# Nanobody designs against an N-acetyltransferase domain

The target was an N-acetyltransferase domain-containing protein from the Terrabacteria group. Its site spanned helices with exposed acidic residues, strands rich in aromatic side chains, and adjoining loops. All structures and binding outcomes here were predicted by a computer model, not measured.

Target sequence: MVTLRPMTEAEYQAFLEPSIREYAEDHVKDGEWSEEEALEKSRKEFYDLLPQGLETPNHYLFTIVNEEQQNVGMIWFMLHKRQGKLAAFIYDVKVDEPFRRRGYASQAFRELEHKVREFGGSKIALHVFGHNHGAIQLYTKLGYGVTNLHMAKDI

Starting nanobody (VHH): QVQLQESGGGSVQPGGSLTLSCAASGYTFIPPRTGWFRQAPGKENEGVAAIVINSGRTTYADSVKGRFTISRDNAKDTVYLRMNSLKPEDTAIYYCASYVIYIGRRSSSTYWGQGTQVTVSS

Computed backbone of the complex, before any changes:
């Protein structure tokens, strides 16, 4: 059984800098940003999402903790209200490599469900690449349904 | 799929006011940044105003500062552009655009509406 605990500031900083770099690198790889501007653009986008860091309203950054009190990963989601209904959107989820394939991701998503219900929410949404078959299988097993699908074919 | 629906365009005399609305369709999230762009006949697309949803930070083109105000209603997933003191040079098709950030996918996308006509003439 895992628990979700709010990140400490140290954990947040350890998450933030690598995430900023990885985000920048992928935009350079995709040809969207130049190498010279990519890191600054990435930092600006993270600041736009989390202008007050861990204190940003409606954003929740949690550390995933196992029964042995080890930090095994993180989950970041936001809550928003739309037409009177409260829903969560998952910005990021990671299980650290030494702890993968032990069911921790599945347990973390089940705990997230309970937390979202406690907040009064009725829906959790996320986006995943079609080539991420493992994540798609996990979400399907957890009862997520497809709401949008982008498809293409080279001819 | 994020879809954007503009409304509120129309014809008005110089000095008049209009308010444009941009509603995101679907139930999953509000885009982190939403902006308004416009294209007048024979001119290039021009950024007009933008708002960052989480902070409320706004930016404006110099040509509209003091006359246009961008705002949001998070409960309705809607961004507004209030346009006051309209001039004939504000005549254009106005487009809503939303910038979506996918941290876990390490990607981003821009989604555009179909546009709404604003005409300022006597």
């Amino acid at each position: 059984m895992v628990t979700l605990r709010p990140m400490t500031e140290a954990e947040y900083q350890a998450f933030l800098e690598p995430s900023i770099r990885e985000y920048a690198e992928d935009h350079v790889k995709d040809g969207e940003w130049s190498e010279e501007e990519a890191l600054e653009k990435s930092r600006k986008e993270f600041y736009d999402l989390l202008p007050q860091g861990l204190e940003t309203p409606n954003h929740y950054l949690f550390t995933i903790v196992n029964e042995e009190q080890q930090n095994v990963g993180m989950i970041w989601f936001m809550l928003h209200k739309r037409q009177g209904k409260l829903a969560a959107f998952i910005y990021d989820v990671k299980v650290d490599e030494p702890f993968r394939r032990r069911g921790y991701a599945s347990q973390a998503f089940r705990e997230l469900e309970h937390k979202v219900r406690e907040f009064g929410g009725s829906k959790i949404a996320l986006h995943v690449f079609g080539h991420n078959h493992g994540a798609i299988q996990l979400y399907t097993k957890l009862g997520y349904g497809v709401t949008n699908l982008h498809m293409a074919k080279d001819i | 799929q994020v879809q954007l629906q503009e409304s509120g365009g129309g014809s008005v005399q110089p000095g008049g006011s209009l308010t444009l609305s941009c509603a995101a369709s679907g139930y999953t999230f509000i885009p982190p940044r939403t902006g308004w762009f416009r294209q007048a006949p024979g001119k290039e697309n021009e950024g007009v105003a933008a708002i960052v949803i989480n902070s409320g930070r706004t930016t404006y083109a110099d040509s509209v500062k003091g006359r246009f105000t961008i705002s949001r209603d998070n409960a309705k997933d809607t961004v507004y552009l209030r346009m006051n003191s309209l001039k004939p040079e504000d005549t254009a098709i106005y487009y809503c655009a939303s910038y979506v950030i996918y941290i876990g996918r390490r990607s981003s996308s821009t989604y555009w509406g179909q546009g709404t006509q604003v005409t300022v003439s006597s």

Numbering runs sequentially along each chain rather than by an antibody scheme. Every change was in the nanobody, and each design was compared with the parent sequence, the best one up to that point.

## p.Arg33Ile + p.Arg105Lys + p.Ser107Asn

Arg33 in CDR1 formed a salt bridge with target Asp48. In CDR3, Arg105 lay against target His127, Val128 and Phe129, while Ser107 grazed target Tyr23, His27 and Phe129. The design was predicted to impair binding severely. It could not be placed reliably on the target, and the parent sequence stayed. Isoleucine cannot form a salt bridge, which may have contributed.

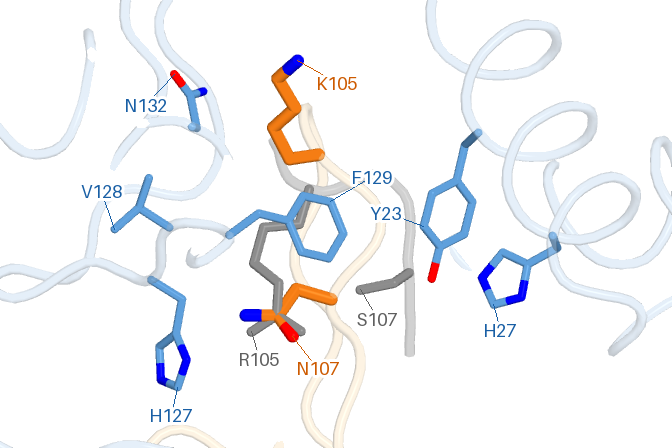
Nanobody p.Arg105Lys + p.Ser107Asn near target His27, His127 and Phe129, with old side chains gray, new ones orange and target residues blue. These views use one predicted model apiece and draw its polar contacts as dashes; the text counts only contacts that most of the models share.

## p.Gly26Glu + p.Ile103Pro + p.Ser107Leu

Gly26 in CDR1 skimmed target Arg82, and Ser107 made only light contact. Ile103 in CDR3 nestled among target Tyr23, Phe46, Leu49, Trp76, Tyr91 and Asp92. These changes were predicted to diminish binding greatly and were dropped. No dependable pose emerged. Proline probably filled the largely hydrophobic pocket poorly and constrained the loop.

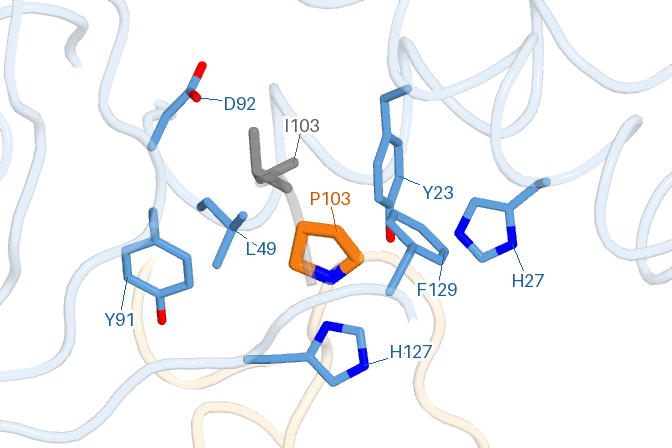
p.Ile103Pro with target Tyr23, Leu49 and Tyr91.

## p.Tyr99Ser + p.Arg105Asp + p.Ser108Asn

In CDR3, Tyr99 hydrogen-bonded to target Glu45, Arg105 rested on target residues 127–129, and Ser108 hydrogen-bonded to target His27. The combination was predicted to impair binding and was not kept. Its placement was uncertain, though the short Ser99 would probably struggle to reach the glutamate.

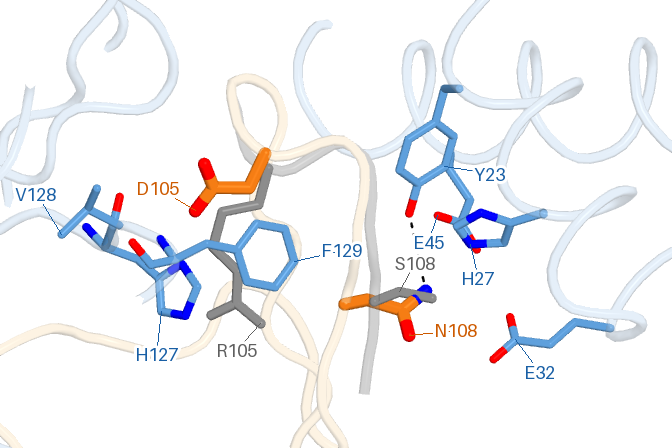
p.Arg105Asp + p.Ser108Asn with target His27, His127 and Phe129.

## p.Tyr99Arg + p.Ile101Val + p.Gly104Ile

Tyr99 and Ile101 both touched target Glu45, with Ile101 also meeting target Tyr23 and Leu49. Gly104 shared a backbone hydrogen bond with target Tyr91. This CDR3 design was predicted to improve binding and became the parent sequence.

Arg99 formed a salt bridge with target Glu45, and Val101 retained the two hydrophobic partners. Ile104 kept the backbone bond and added contact with target Asp92. Charge pairing and extra packing plausibly helped, although no change was tested alone.

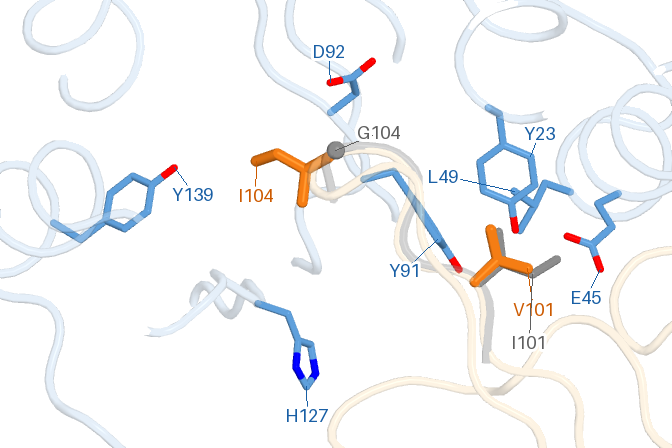
p.Ile101Val + p.Gly104Ile with target Tyr23, Leu49, Tyr91 and Asp92.

## p.Ile103Ala + p.Arg105Ile + p.Ser107Tyr

Ile103 filled the hydrophobic pocket, Arg105 covered the target loop at His127, and Ser107 brushed nearby rings. Together the changes were predicted to impair binding sharply, leaving the parent sequence in place. The model settled on no credible arrangement. Alanine may have left a cavity, and tyrosine may have crowded its neighbours.

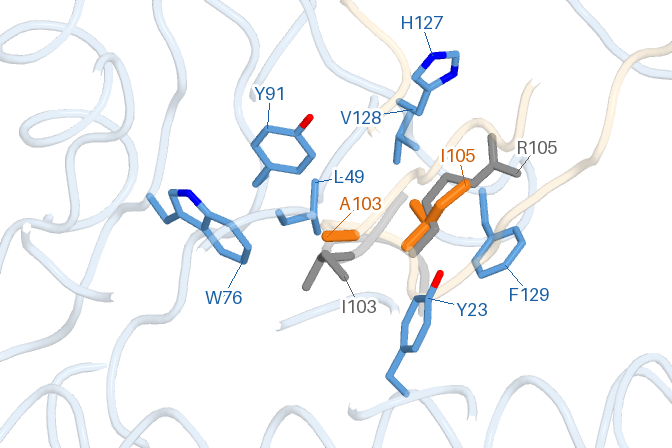
p.Ile103Ala + p.Arg105Ile with target Tyr23, Trp76, His127 and Phe129.

## p.Tyr27Gly + p.Phe29Leu + p.Ser55Asp

In CDR1, Tyr27 leaned on target Arg82 and bonded to it through the backbone, while Phe29 touched target Phe89. Ser55 in CDR2 met target Pro51. The set was predicted to boost binding and was carried forward.

Gly27 preserved the backbone bond, Asp55 stayed against the proline, and Leu29 reached both target Phe89 and Tyr91. Nanobody Arg57 gained a hydrogen bond to the backbone of target Tyr47. Leucine may have fitted the aromatic surface better, but its share was not isolated.

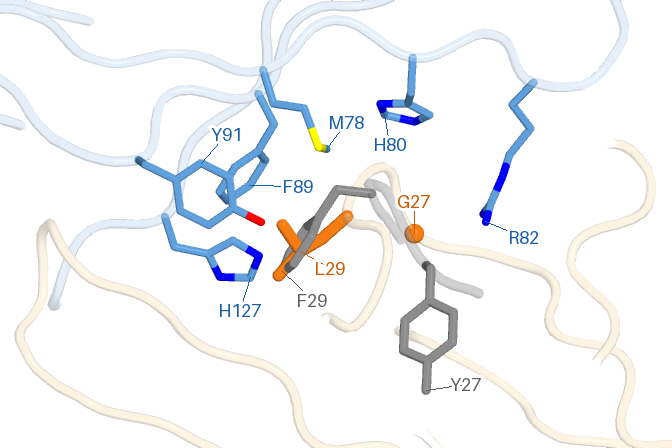
p.Tyr27Gly + p.Phe29Leu with target Arg82, Phe89 and Tyr91.

## p.Leu29Phe + p.Val52Phe + p.Ser108Pro

Leu29 contacted target Phe89 and Tyr91, Val52 in CDR2 abutted target Asp48, and Ser108 bonded to target His27. The design was predicted to diminish binding steeply and was discarded. It yielded no trustworthy pose. Added bulk at position 52 or loss of the serine hydroxyl could have been responsible.

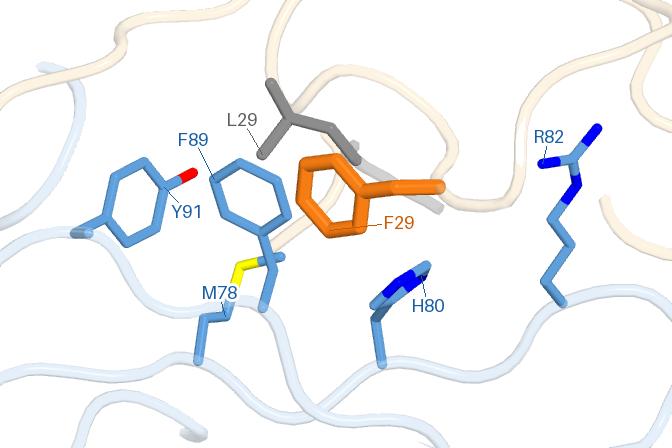
p.Leu29Phe with target Met78, Phe89 and Tyr91.

## p.Ile104Trp + p.Arg105Leu + p.Arg106Tyr

Ile104 engaged target Tyr91 and Asp92, and Arg105 lay along target residues 127–129. Arg106, also in CDR3, touched target Glu22, Tyr23 and Asp26, forming a salt bridge with the glutamate. These changes were predicted to impair binding heavily and were rejected.

Trp104 added contacts with target Phe89 and His127, but nanobody Ile103 lost target Tyr91 and Asp92. Leu105 retained only target Phe129, and Tyr106 replaced the salt bridge with a hydrogen bond. Disturbed pocket packing and lost charge may have outweighed the additions.

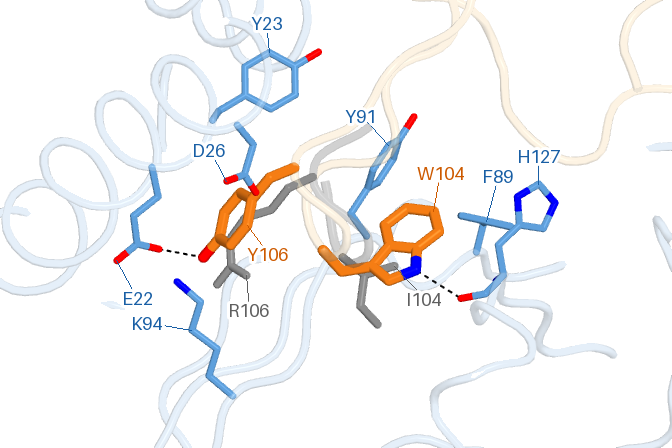
p.Ile104Trp + p.Arg106Tyr with target Glu22, Asp26, Tyr91 and His127.

## p.Asn54Asp + p.Arg57Phe + p.Ser108Leu

In CDR2, Asn54 hydrogen-bonded to the backbone of target Asp48 and Leu49, while Arg57 contacted target Tyr47 and paired with Asp48. Ser108 bonded to target His27. Swapping all three was predicted to diminish binding drastically, so the parent sequence stood. The resulting pose was unreliable. Aspartate cannot normally donate side-chain hydrogen bonds, and the CDR2 changes put negative charge near an acidic helix while removing positive charge.

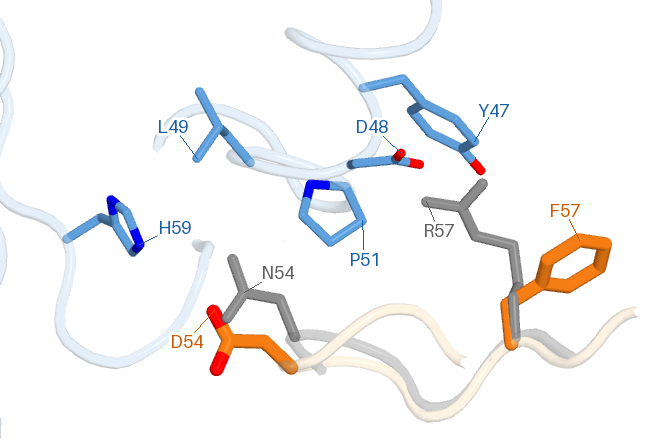
p.Asn54Asp + p.Arg57Phe, laid onto the parent sequence's pose, with target Tyr47, Asp48 and Leu49.

## p.Arg99Lys + p.Tyr102Phe + p.Arg106Lys

Arg99 and Arg106 formed salt bridges with target Glu45 and Glu22, respectively, and Tyr102 in CDR3 rested on target His127. These conservative changes were predicted to impair binding and were not adopted.

Lys99 kept its bridge and Phe102 added target Phe89, but Lys106 lost its bridge. Nanobody Thr28 and Leu29 also shed contacts. Arginine's longer, broader side chain may have suited position 106 better.

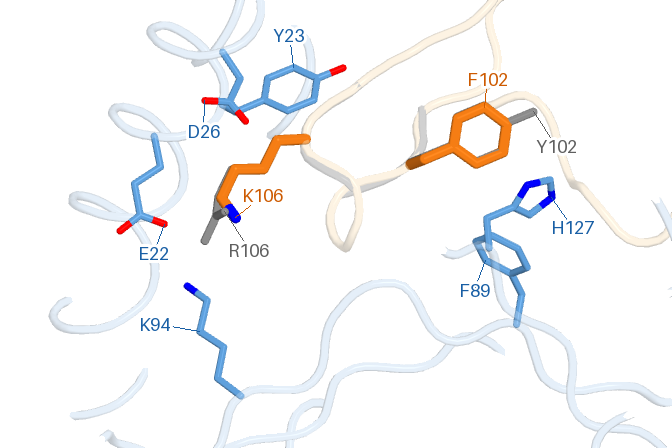
p.Tyr102Phe + p.Arg106Lys with target Glu22, Asp26, Phe89 and His127.

## p.Gly27Tyr + p.Ser107Gly

Gly27 made a backbone hydrogen bond to target Arg82, and Ser107 lightly touched target Tyr23, His27 and Phe129. The pair was predicted to diminish binding greatly and was set aside.

Tyr27 kept the bond, and Gly107 lost only the faint Phe129 contact. The contacts did not explain so large an effect, though glycine may have loosened CDR3.

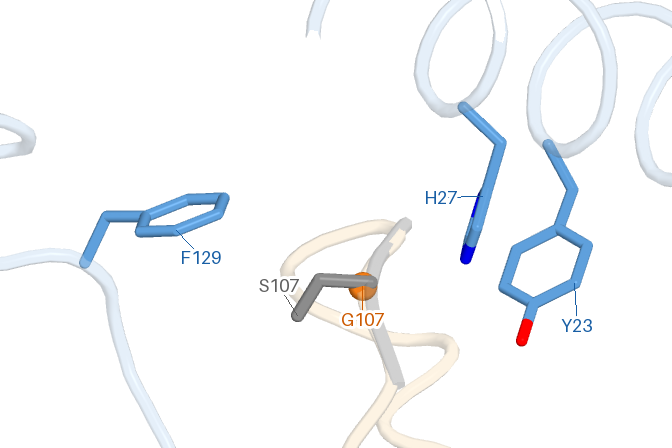
p.Ser107Gly with target Tyr23, His27 and Phe129.

## p.Tyr102Arg

Tyr102 lay against target His127. This single change was predicted to impair binding severely, and the tyrosine stayed.

Arg102 hydrogen-bonded to the histidine instead, and nanobody Leu29 gained contact with it. A flexible, charged side chain apparently could not replace the ring's packing.

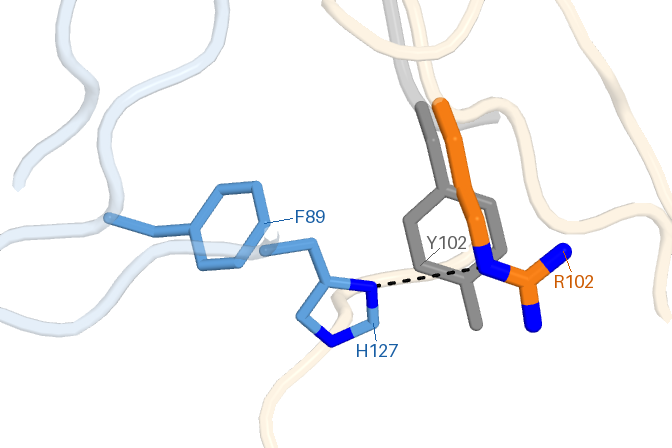
p.Tyr102Arg with target Phe89 and His127.

## p.Leu29Phe + p.Ile30Leu + p.Arg33Ala

In CDR1, Leu29 touched target Phe89 and Tyr91, and Ile30 met target His80. Arg33 paired with target Asp48, though close to the like-charged target Lys44. The design was predicted to diminish binding and was not retained.

Phe29 kept only target Phe89, Leu30 merely grazed target Met78 and Tyr91, and Ala33 had no lasting partner. Thinner packing and the missing salt bridge probably outweighed any relief of repulsion.

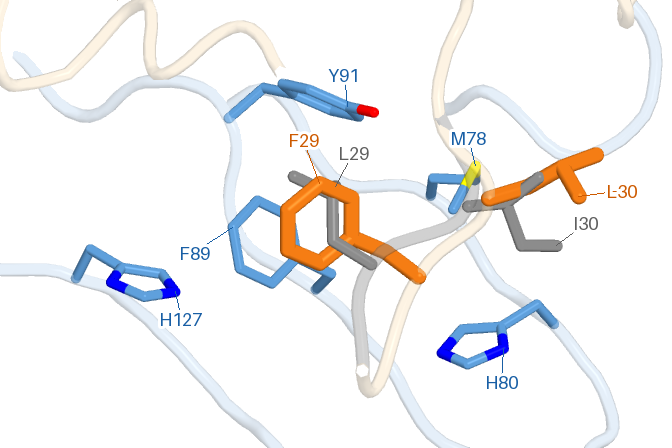
p.Leu29Phe + p.Ile30Leu with target His80, Phe89 and Tyr91.

## p.Pro32Leu

Pro32 in CDR1 sat against target Asp48 and Leu49. Replacing it was predicted to improve binding, giving a new parent sequence.

Leu32 kept both contacts and reached target Glu45. Nanobody Arg33 gained a salt bridge to that glutamate and Ile30 met target Phe89, while Leu29 lost its aromatic partners and Thr28 its backbone bond to target His80. Leucine's reach and freer backbone probably let CDR1 settle against the helix.

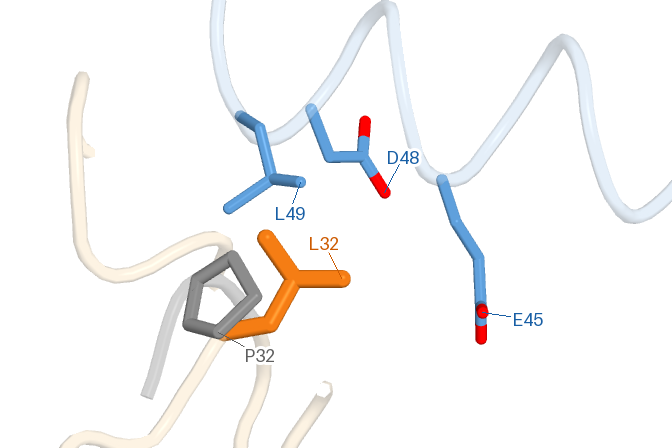
p.Pro32Leu with target Glu45, Asp48 and Leu49.

## p.Gly27Tyr + p.Arg105Ser

Gly27 now only skimmed target Arg82 and Asn148, while Arg105 lay on target His127, Val128 and Phe129. The pair was predicted to boost binding and was kept.

Tyr27 packed against target Arg82, Gln83, Ala87 and Lys123 and hydrogen-bonded to Gln83. Ser105 bonded to the backbone and side chain of target His127 and still touched Phe129. Tyrosine had not made these wider contacts earlier, so its value may have depended on CDR1 shifting with Leu32. Neither change was isolated.

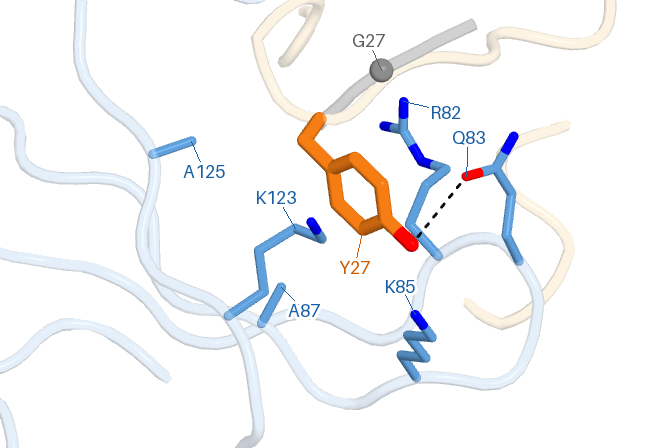
p.Gly27Tyr, with the old nanobody laid onto the new pose, beside target Arg82, Gln83, Ala87 and Lys123.

## The resulting nanobody

The best design carried p.Phe29Leu + p.Pro32Leu + p.Ser55Asp + p.Tyr99Arg + p.Ile101Val + p.Gly104Ile + p.Arg105Ser. It had a confidently modelled interface and was predicted to improve binding greatly over the start.

Final sequence: QVQLQESGGGSVQPGGSLTLSCAASGYTLIPLRTGWFRQAPGKENEGVAAIVINDGRTTYADSVKGRFTISRDNAKDTVYLRMNSLKPEDTAIYYCASRVVYIISRSSSTYWGQGTQVTVSS

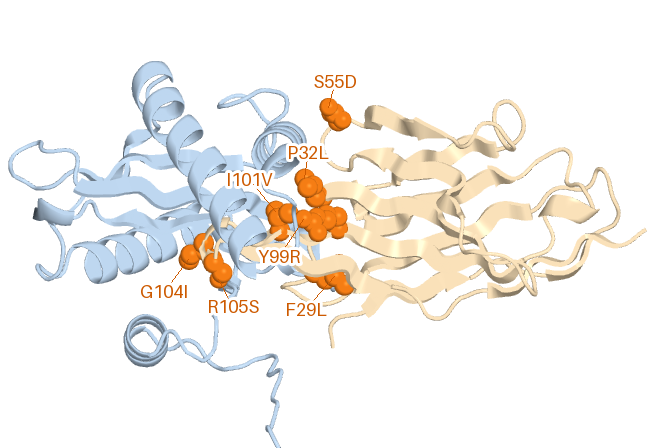
The final complex, with the target pale blue, the nanobody pale orange and side chains differing from the start as orange spheres.

## What the predictions favor

The predictions favored a hydrophobic CDR3 core: Ile103 in the pocket lined by target Tyr23, Phe46, Leu49 and Trp76, Val101 beside it, and Ile104 backbone-bonded to target Tyr91. Arginines at nanobody positions 33, 57, 99 and 106 matched target Glu45, Asp48 and the Glu22/Asp26 patch. Small polar side chains suited the edges, with Asn54 bonding to the target backbone, Ser105 to target His127 and Ser108 to target His27. In CDR1, Leu32 fitted the acidic helix and Tyr27 the region around target Arg82.

The firmest evidence, from single changes, favored leucine over proline at 32 and tyrosine over arginine at 102. Combined changes argued more tentatively against shrinking Ile103, putting tryptophan at 104, removing the arginines at those four positions, or replacing Ser107 or Ser108.